User: An exposed tryptophan sits among the strands of my target, 50S ribosomal protein L30 from Candidatus Tremblaya phenacola.

The target sequence is: MTTYKKILVQLVRSLISVSSKHRAYIRTLGLRKLWSFRIASNNKHTVDLIKKVPYLVKVLNIKHPEGNETK

The starting minibinder is: DEEGLSEEGRRRRRRLQQEYGKLVVDALEKMNEYEAFEEYMEEIVEALIEIDVDKLNEILRKMKDKEAVRAILKDIKELERIAKKIEDAQ

Folding the sequences together gives this model.
Amino acid sequence: MTTYKKILVQLVRSLISVSSKHRAYIRTLGLRKLWSFRIASNNKHTVDLIKKVPYLVKVLNIKHPEGNETK
Amino acid sequence: DEEGLSEEGRRRRRRLQQEYGKLVVDALEKMNEYEAFEEYMEEIVEALIEIDVDKLNEILRKMKDKEAVRAILKDIKELERIAKKIEDAQ
Repeated sequence: MTTYKKILVQLVRSLISVSSKHRAYIRTLGLRKLWSFRIASNNKHTVDLIKKVPYLVKVLNIKHPEGNETK
Repeated sequence: DEEGLSEEGRRRRRRLQQEYGKLVVDALEKMNEYEAFEEYMEEIVEALIEIDVDKLNEILRKMKDKEAVRAILKDIKELERIAKKIEDAQ
């Protein structure tokens, strides 16, 4: 079964009127400019950051081959 | 030198990079619909982040499932067009 190892996160709203706290979350995700995107590991830290600013980002789960089955 | 006078060039480059980023995510979304891309997805994403059109095309040439490549070919060609404009805007 393919699992999502990586996620892509894209900034889809302007940060002009956004609180400094939410801008800091976006910066931690590595997003600086509108429509910029980054790939990140699919882990709790990244998911928690996204959950704090769901209206600012688009998330795409990246499918990967099942690595553990090939031993 | 005209480094202080390149503000127009910076704005144009910024708009092109925004257009590129938007198209990249749309293309990746389509690629996620095809199993054929799974093996290559990390390499594809890296090439797109670096705006490395030659690497992207090399990866696509290696793929056996030509129907999957053809399905996203329009998106790839548009990405190449924008990437060239970004390079030329330097």

What lies around that tryptophan?

Reply: The target's Trp35 adjoins a strand surface bearing Leu8, Phe37 and Ile39, with Lys58 and a loop from Ile62 to Glu66 nearby. The binder's first two helices lie against it. All structures and outcomes here are computed, not measured.

User: How does E29R+E39K+M41R change affinity for the target?

Reply: It is predicted to lower it sharply, and no reliable pose emerges. Binder Glu29 forms a salt bridge with target Lys58, which arginine would turn into repulsion. Binder Met41 lies against target Ile62, while Glu39 only grazes target Pro65. Added positive charge plausibly suits this lysine-rich surface poorly.

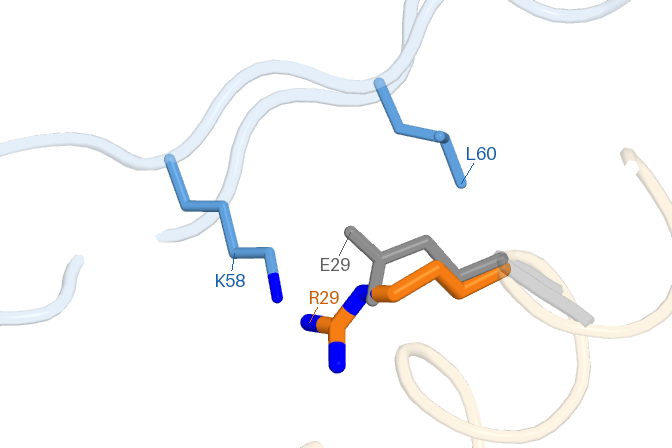
E29R laid onto the earlier pose near target Lys58 and Leu60, with the old side chain gray, the new one orange and target residues blue. Dashes in these pictures mark polar contacts in a single prediction; only those that persist from model to model count as bonds in the text.

User: Before I order V24S+E38A, does it hurt binding?

Reply: No, it is predicted to help greatly, and becomes the running best. Ser24 touches target Phe37 as valine did. Ala38 keeps target Lys63 and Pro65 and adds His64, while binder Asn32 gains a hydrogen bond to the Lys63 backbone. Binder Glu42 and Val45 also reach target Lys6 and Leu8, respectively. Smaller side chains may let the helices settle closer, though neither mutation can claim the credit alone.

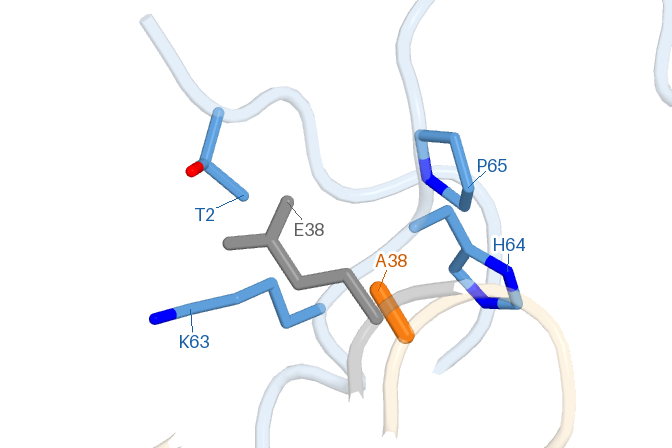
E38A beside target Lys63, His64 and Pro65.

User: What does G21N+M41I+I49R do to affinity?

Reply: It leaves predicted affinity about the same, so the running best stays. Asn21 adds contacts with target Trp35 and Phe37, Arg49 hydrogen-bonds to the Phe37 backbone, and Ile41 still meets target Ile62. Binder Ala38 loses target His64, so gains and losses may cancel.

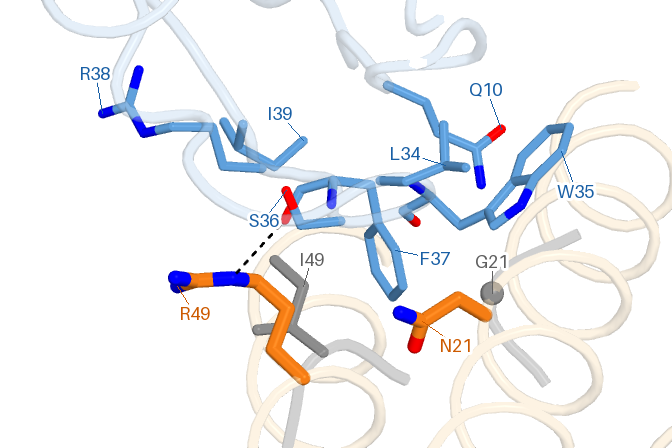
G21N and I49R around target Gln10, Trp35, Phe37 and Arg38.

User: Rank E29N+E42F+I49L against the running best: which binds more strongly?

Reply: The running best, by a wide predicted margin. Neutral Asn29 cannot keep the salt bridge to target Lys58. Phe42 trades target Lys6 for Ile62, and Leu49 loses target Arg38. Binder Ala38 also slips off target Lys63 and Pro65, suggesting that the second helix sits less snugly.

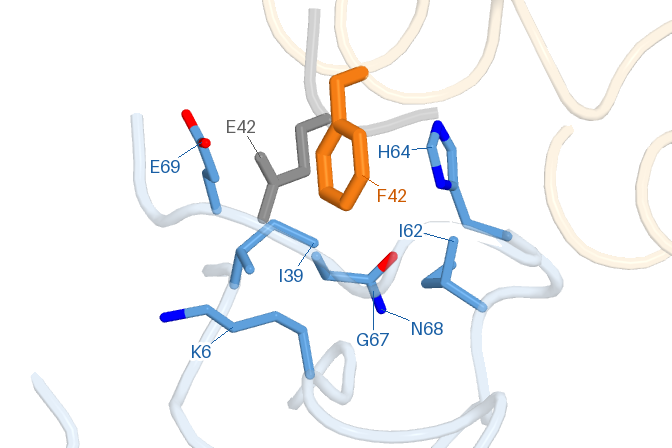
E42F among target Lys6, Ile39, Ile62 and His64.

User: Is Q17E+L28K+V45N deleterious to binding?

Reply: Yes, severely so in the prediction, which finds no convincing pose. Binder Val45 rests on target Leu8, and Leu28 skims target Leu8, Phe37 and Leu60. Polar or charged replacements would probably be costly to bury there. Binder Gln17 hardly reaches target Lys33.

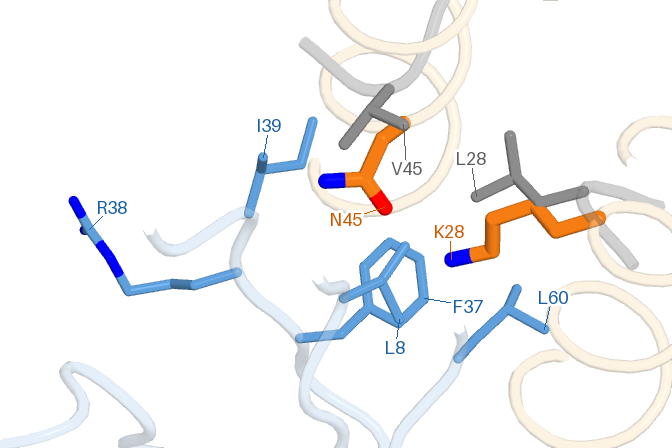
V45N and L28K near target Leu8, Phe37, Ile39 and Leu60.

User: Does binding get worse or better with E7P+R13Y+V45I?

Reply: Better, by prediction, and this design becomes the running best. Where Val45 meets target Leu8, the longer isoleucine also reaches Phe37, Ile39 and Ile62. Fuller coverage of this greasy patch is the likeliest explanation. Positions 7 and 13 make no lasting target contact before or after, though they could act indirectly.

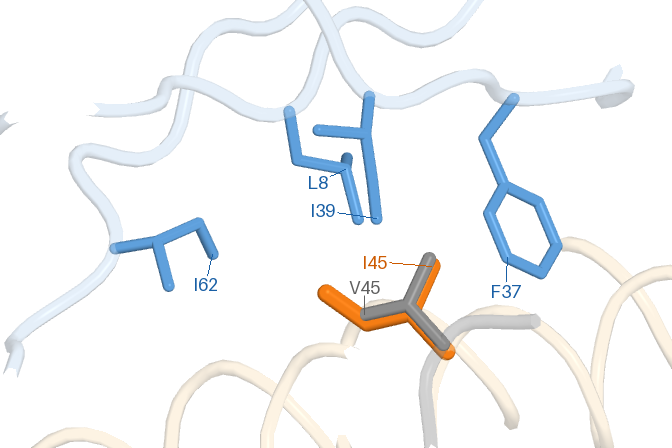
V45I amid target Leu8, Phe37, Ile39 and Ile62.

User: How does Q18S+K22R+D26N change affinity?

Reply: It is expected to lower it. Binder Gln18 lies against target Leu34 and Trp35, but the shorter serine reaches only Trp35. Arg22 stays on that tryptophan, and Asn26 gives up aspartate's faint contact with target Lys58. These small losses may add up.

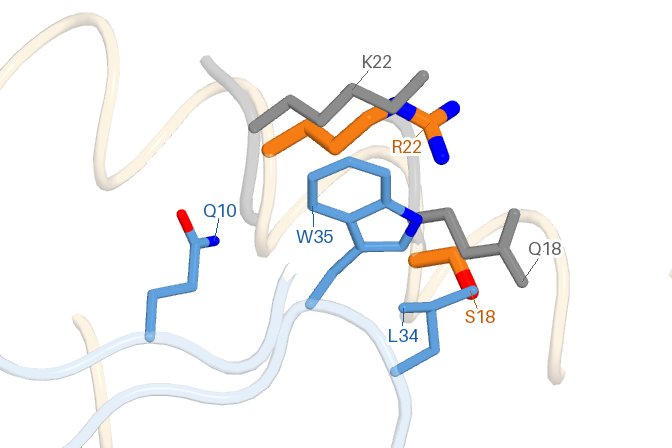
Q18S and K22R near target Gln10, Leu34 and Trp35.

User: Would Q17I+L48P hurt binding if I ordered it?

Reply: Yes, predicted binding suffers badly, with no dependable pose. Binder Leu48 rests on target Phe37 from within the second helix. Proline lacks the backbone hydrogen a helix needs, so it could spoil both fold and contact. Gln17, only brushing target Lys33, seems a less likely cause.

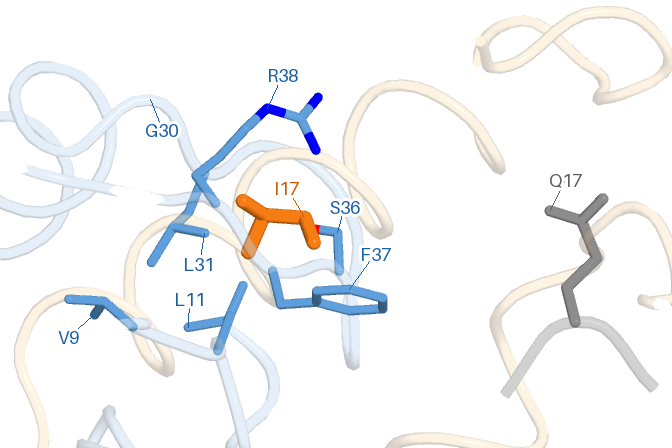
Q17I laid onto the earlier pose, with target Leu31, Ser36, Phe37 and Arg38.

User: What does K22R+M41F do to affinity?

Reply: It reduces predicted affinity greatly. Arg22 still meets target Trp35 and Phe41 still meets target Ile62, but binder Ile45 loses Ile62. The bulky ring may crowd its neighbor away. A new salt bridge from binder Glu42 to target Lys6 does not compensate, and K22R may share the blame.

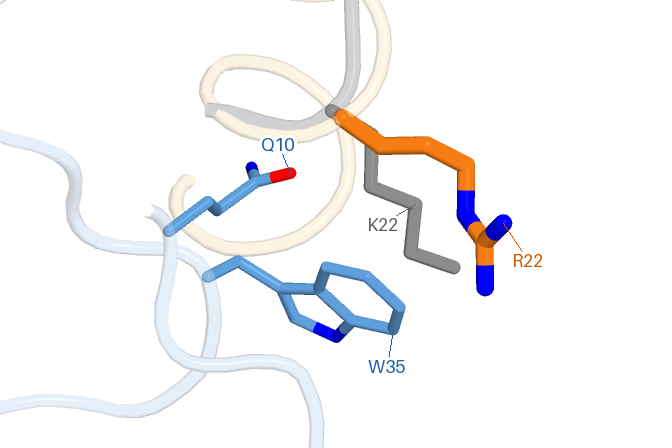
K22R beside target Gln10 and Trp35.

User: Which binds more strongly, D1S+G21N+D75E or the running best?

Reply: The variant is predicted to be stronger, and it becomes the running best. Asn21 gives up glycine's backbone hydrogen bond to target Gln10 but lays a side chain against Trp35 and Phe37. Positions 1 and 75 have no consistent target contact. Covering those rings probably helps, although G21N also appears in the earlier neutral design, so its companions seem to matter.

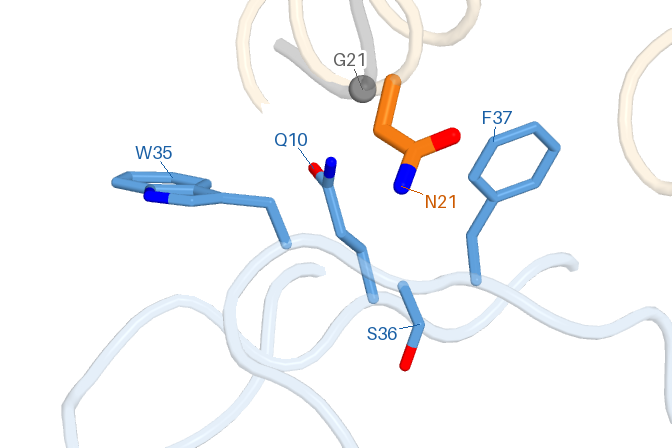
G21N near target Gln10, Trp35 and Phe37.

User: Is K22W+V25Q deleterious?

Reply: Yes, the predicted loss is large, and no trustworthy pose remains. Binder Val25 nestles among target Leu8, Gln10, Phe37 and Lys58, where a longer, polar glutamine may fit poorly. Tryptophan might also be too bulky where binder Lys22 lies along target Trp35.

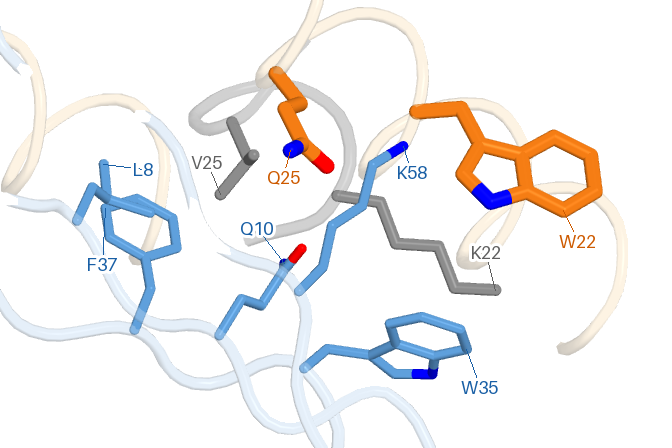
V25Q and K22W with target Leu8, Gln10, Trp35, Phe37 and Lys58.

User: Is binding worse or better with K22N+E42R?

Reply: Much worse, according to the prediction. Binder Glu42 touches target Lys6 and Ile39, whereas arginine puts a positive charge close to that lysine, a likely source of repulsion. New hydrogen bonds, from Asn22 to target Gln10 and from binder Gln18 to target Trp35, do not rescue the design.

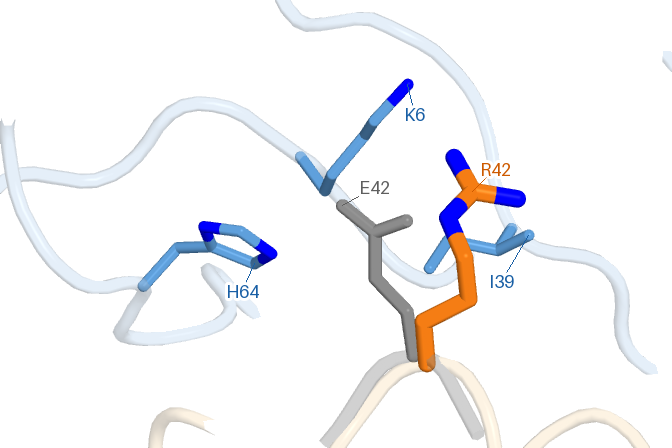
E42R near target Lys6, Ile39 and His64.

User: How does G9Q+Y20F+I49R change affinity?

Reply: Predicted affinity is essentially unchanged, and the running best stays. Arg49 keeps isoleucine's contacts with target Phe37 and Arg38 and again hydrogen-bonds to the Phe37 backbone. Its long hydrocarbon stem may stand in for isoleucine. Positions 9 and 20 form no persistent target contact.

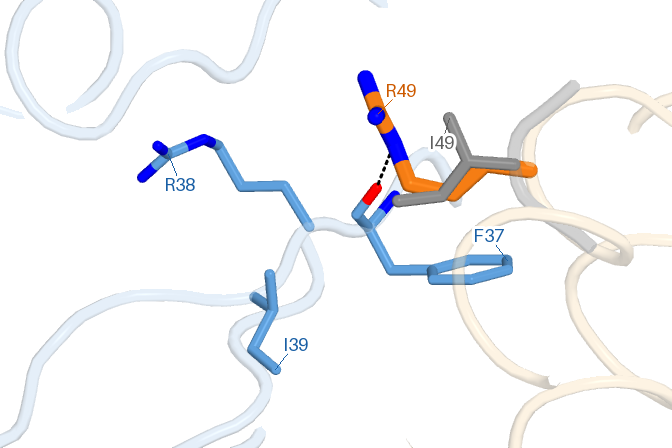
I49R beside target Phe37, Arg38 and Ile39.

User: Before N21V+E29R+E46Q goes on my order sheet, does it hurt binding?

Reply: Yes, it is predicted to hurt greatly, leaving no credible pose. Arg29 again removes the acidic partner of target Lys58, making it a natural suspect. Val21 also replaces the asparagine lying against target Trp35 and Phe37, while binder Glu46 only skims target Ile39.

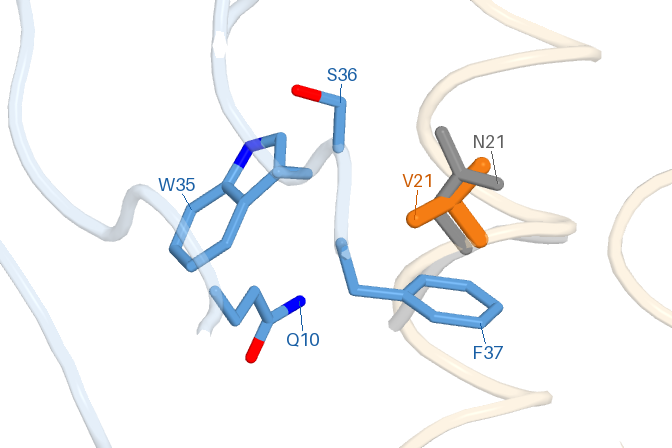
N21V near target Gln10, Trp35 and Phe37.

User: What does N32H+I45R+E46Q do to affinity?

Reply: Computed affinity falls steeply, and the pose is unresolved. Binder Asn32 hydrogen-bonds to the backbone of target Asn61 and Lys63, a geometry histidine may not match. Arg45 would bring a charge onto the hydrophobic patch of target Leu8, Ile39 and Ile62. Either could outweigh the mild change at position 46.

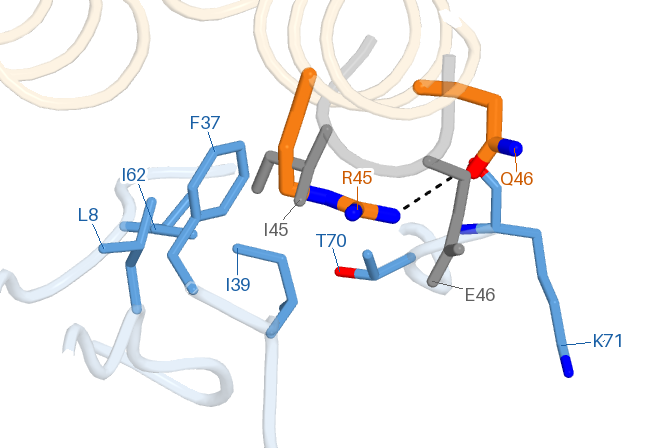
I45R and E46Q near target Leu8, Phe37, Ile39 and Ile62.

User: How does L28Y+E42D+I49K rank against the running best?

Reply: The running best is predicted to bind far more strongly. Asp42 keeps its charge but loses target Lys6 and Ile39, suggesting that length matters too. Lys49 loses target Arg38, and binder Met41 and Ile45 both leave target Ile62. Tyr28 presses on target Leu8 and may wedge the surfaces apart, despite a new salt bridge from binder Asp26 to target Lys58.

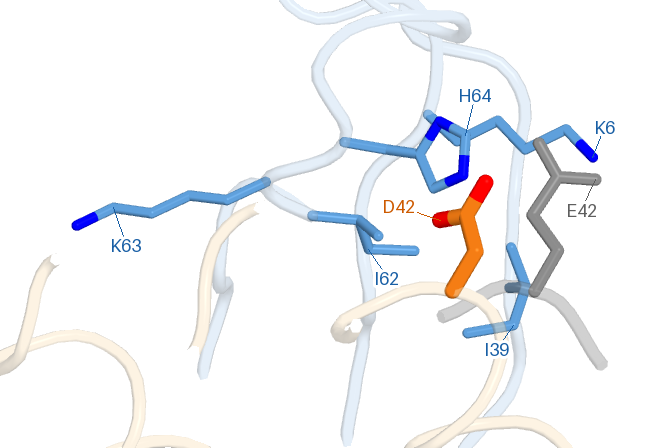
E42D with target Lys6, Ile39, Ile62 and His64.

User: Is Q18F+K22L+V25I deleterious?

Reply: Yes, strongly, in the prediction. Phe18 and Leu22 both still touch target Trp35, and Ile25 keeps target Leu8, Gln10 and Phe37 while losing Lys58. Such modest contact changes do not explain so large a drop.

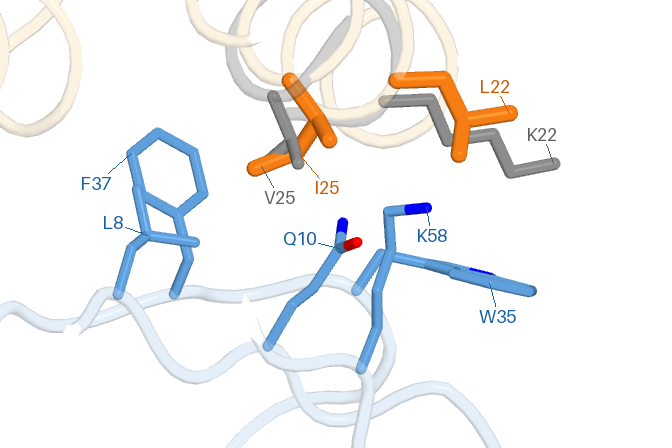
V25I and K22L near target Leu8, Gln10, Trp35, Phe37 and Lys58.

User: Does binding get worse or better with K22H+N32Y+E42F?

Reply: Far worse, by prediction, with no well-defined pose. Tyr32 removes the amide that grips the backbone of target Asn61 and Lys63. Phe42 removes the acid beside target Lys6, and His22 changes the contact with target Trp35. Any of these could contribute.

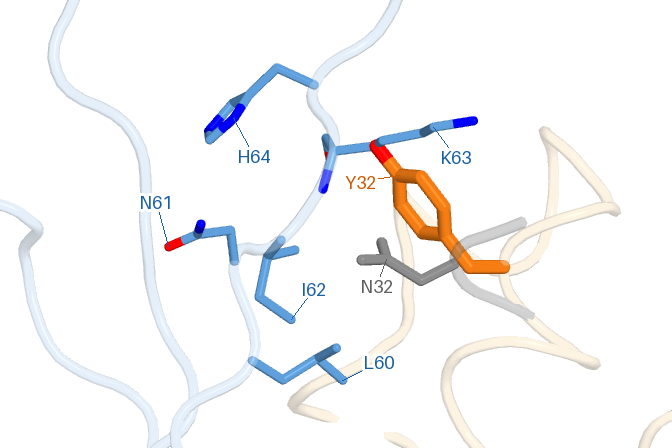
N32Y laid onto the earlier pose beside target Asn61, Ile62 and Lys63.

User: Which design is best overall?

Reply: The one that carries V24S+E38A, E7P+R13Y+V45I and D1S+G21N+D75E. It has a confidently modelled interface and is predicted to bind far better than the start.

Its sequence is: SEEGLSPEGRRRYRRLQQEYNKLSVDALEKMNEYEAFAEYMEEIIEALIEIDVDKLNEILRKMKDKEAVRAILKEIKELERIAKKIEDAQ

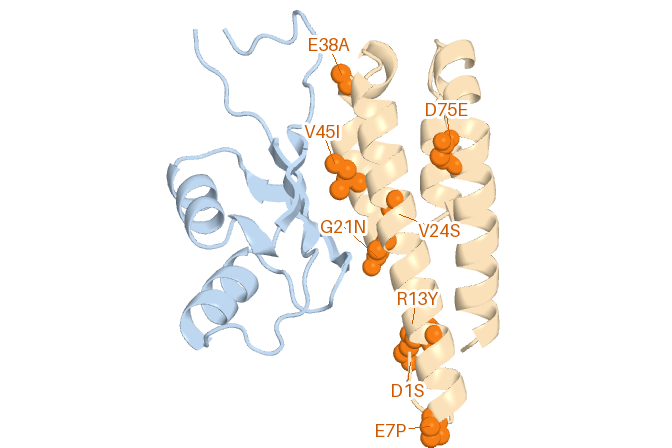
The whole final complex, with the target pale blue, the binder pale orange and side chains that differ from the start as orange spheres.

User: What does this target want from a binder?

Reply: The predictions favor close hydrophobic packing on the target's strands, bordered by well-placed polar groups, though the mutations come in groups and individual roles are inferred. Binder Val25, Ile45 and Leu48 cover the patch around target Leu8 and Phe37, with Met41 on target Ile62. Binder Gln18, Asn21 and Lys22 surround target Trp35, and every design replacing Lys22 fares worse.

They also favor small side chains at binder positions 24 and 38, asparagine at 32 for the target's backbone, and glutamates at 29 and 42 facing target Lys58 and Lys6. Position 49 accepts isoleucine or arginine.

They disfavor positive charge opposite those lysines, polar side chains at binder positions 25 and 45, aromatic rings at 28, 32, 41 and 42, and proline within the second helix.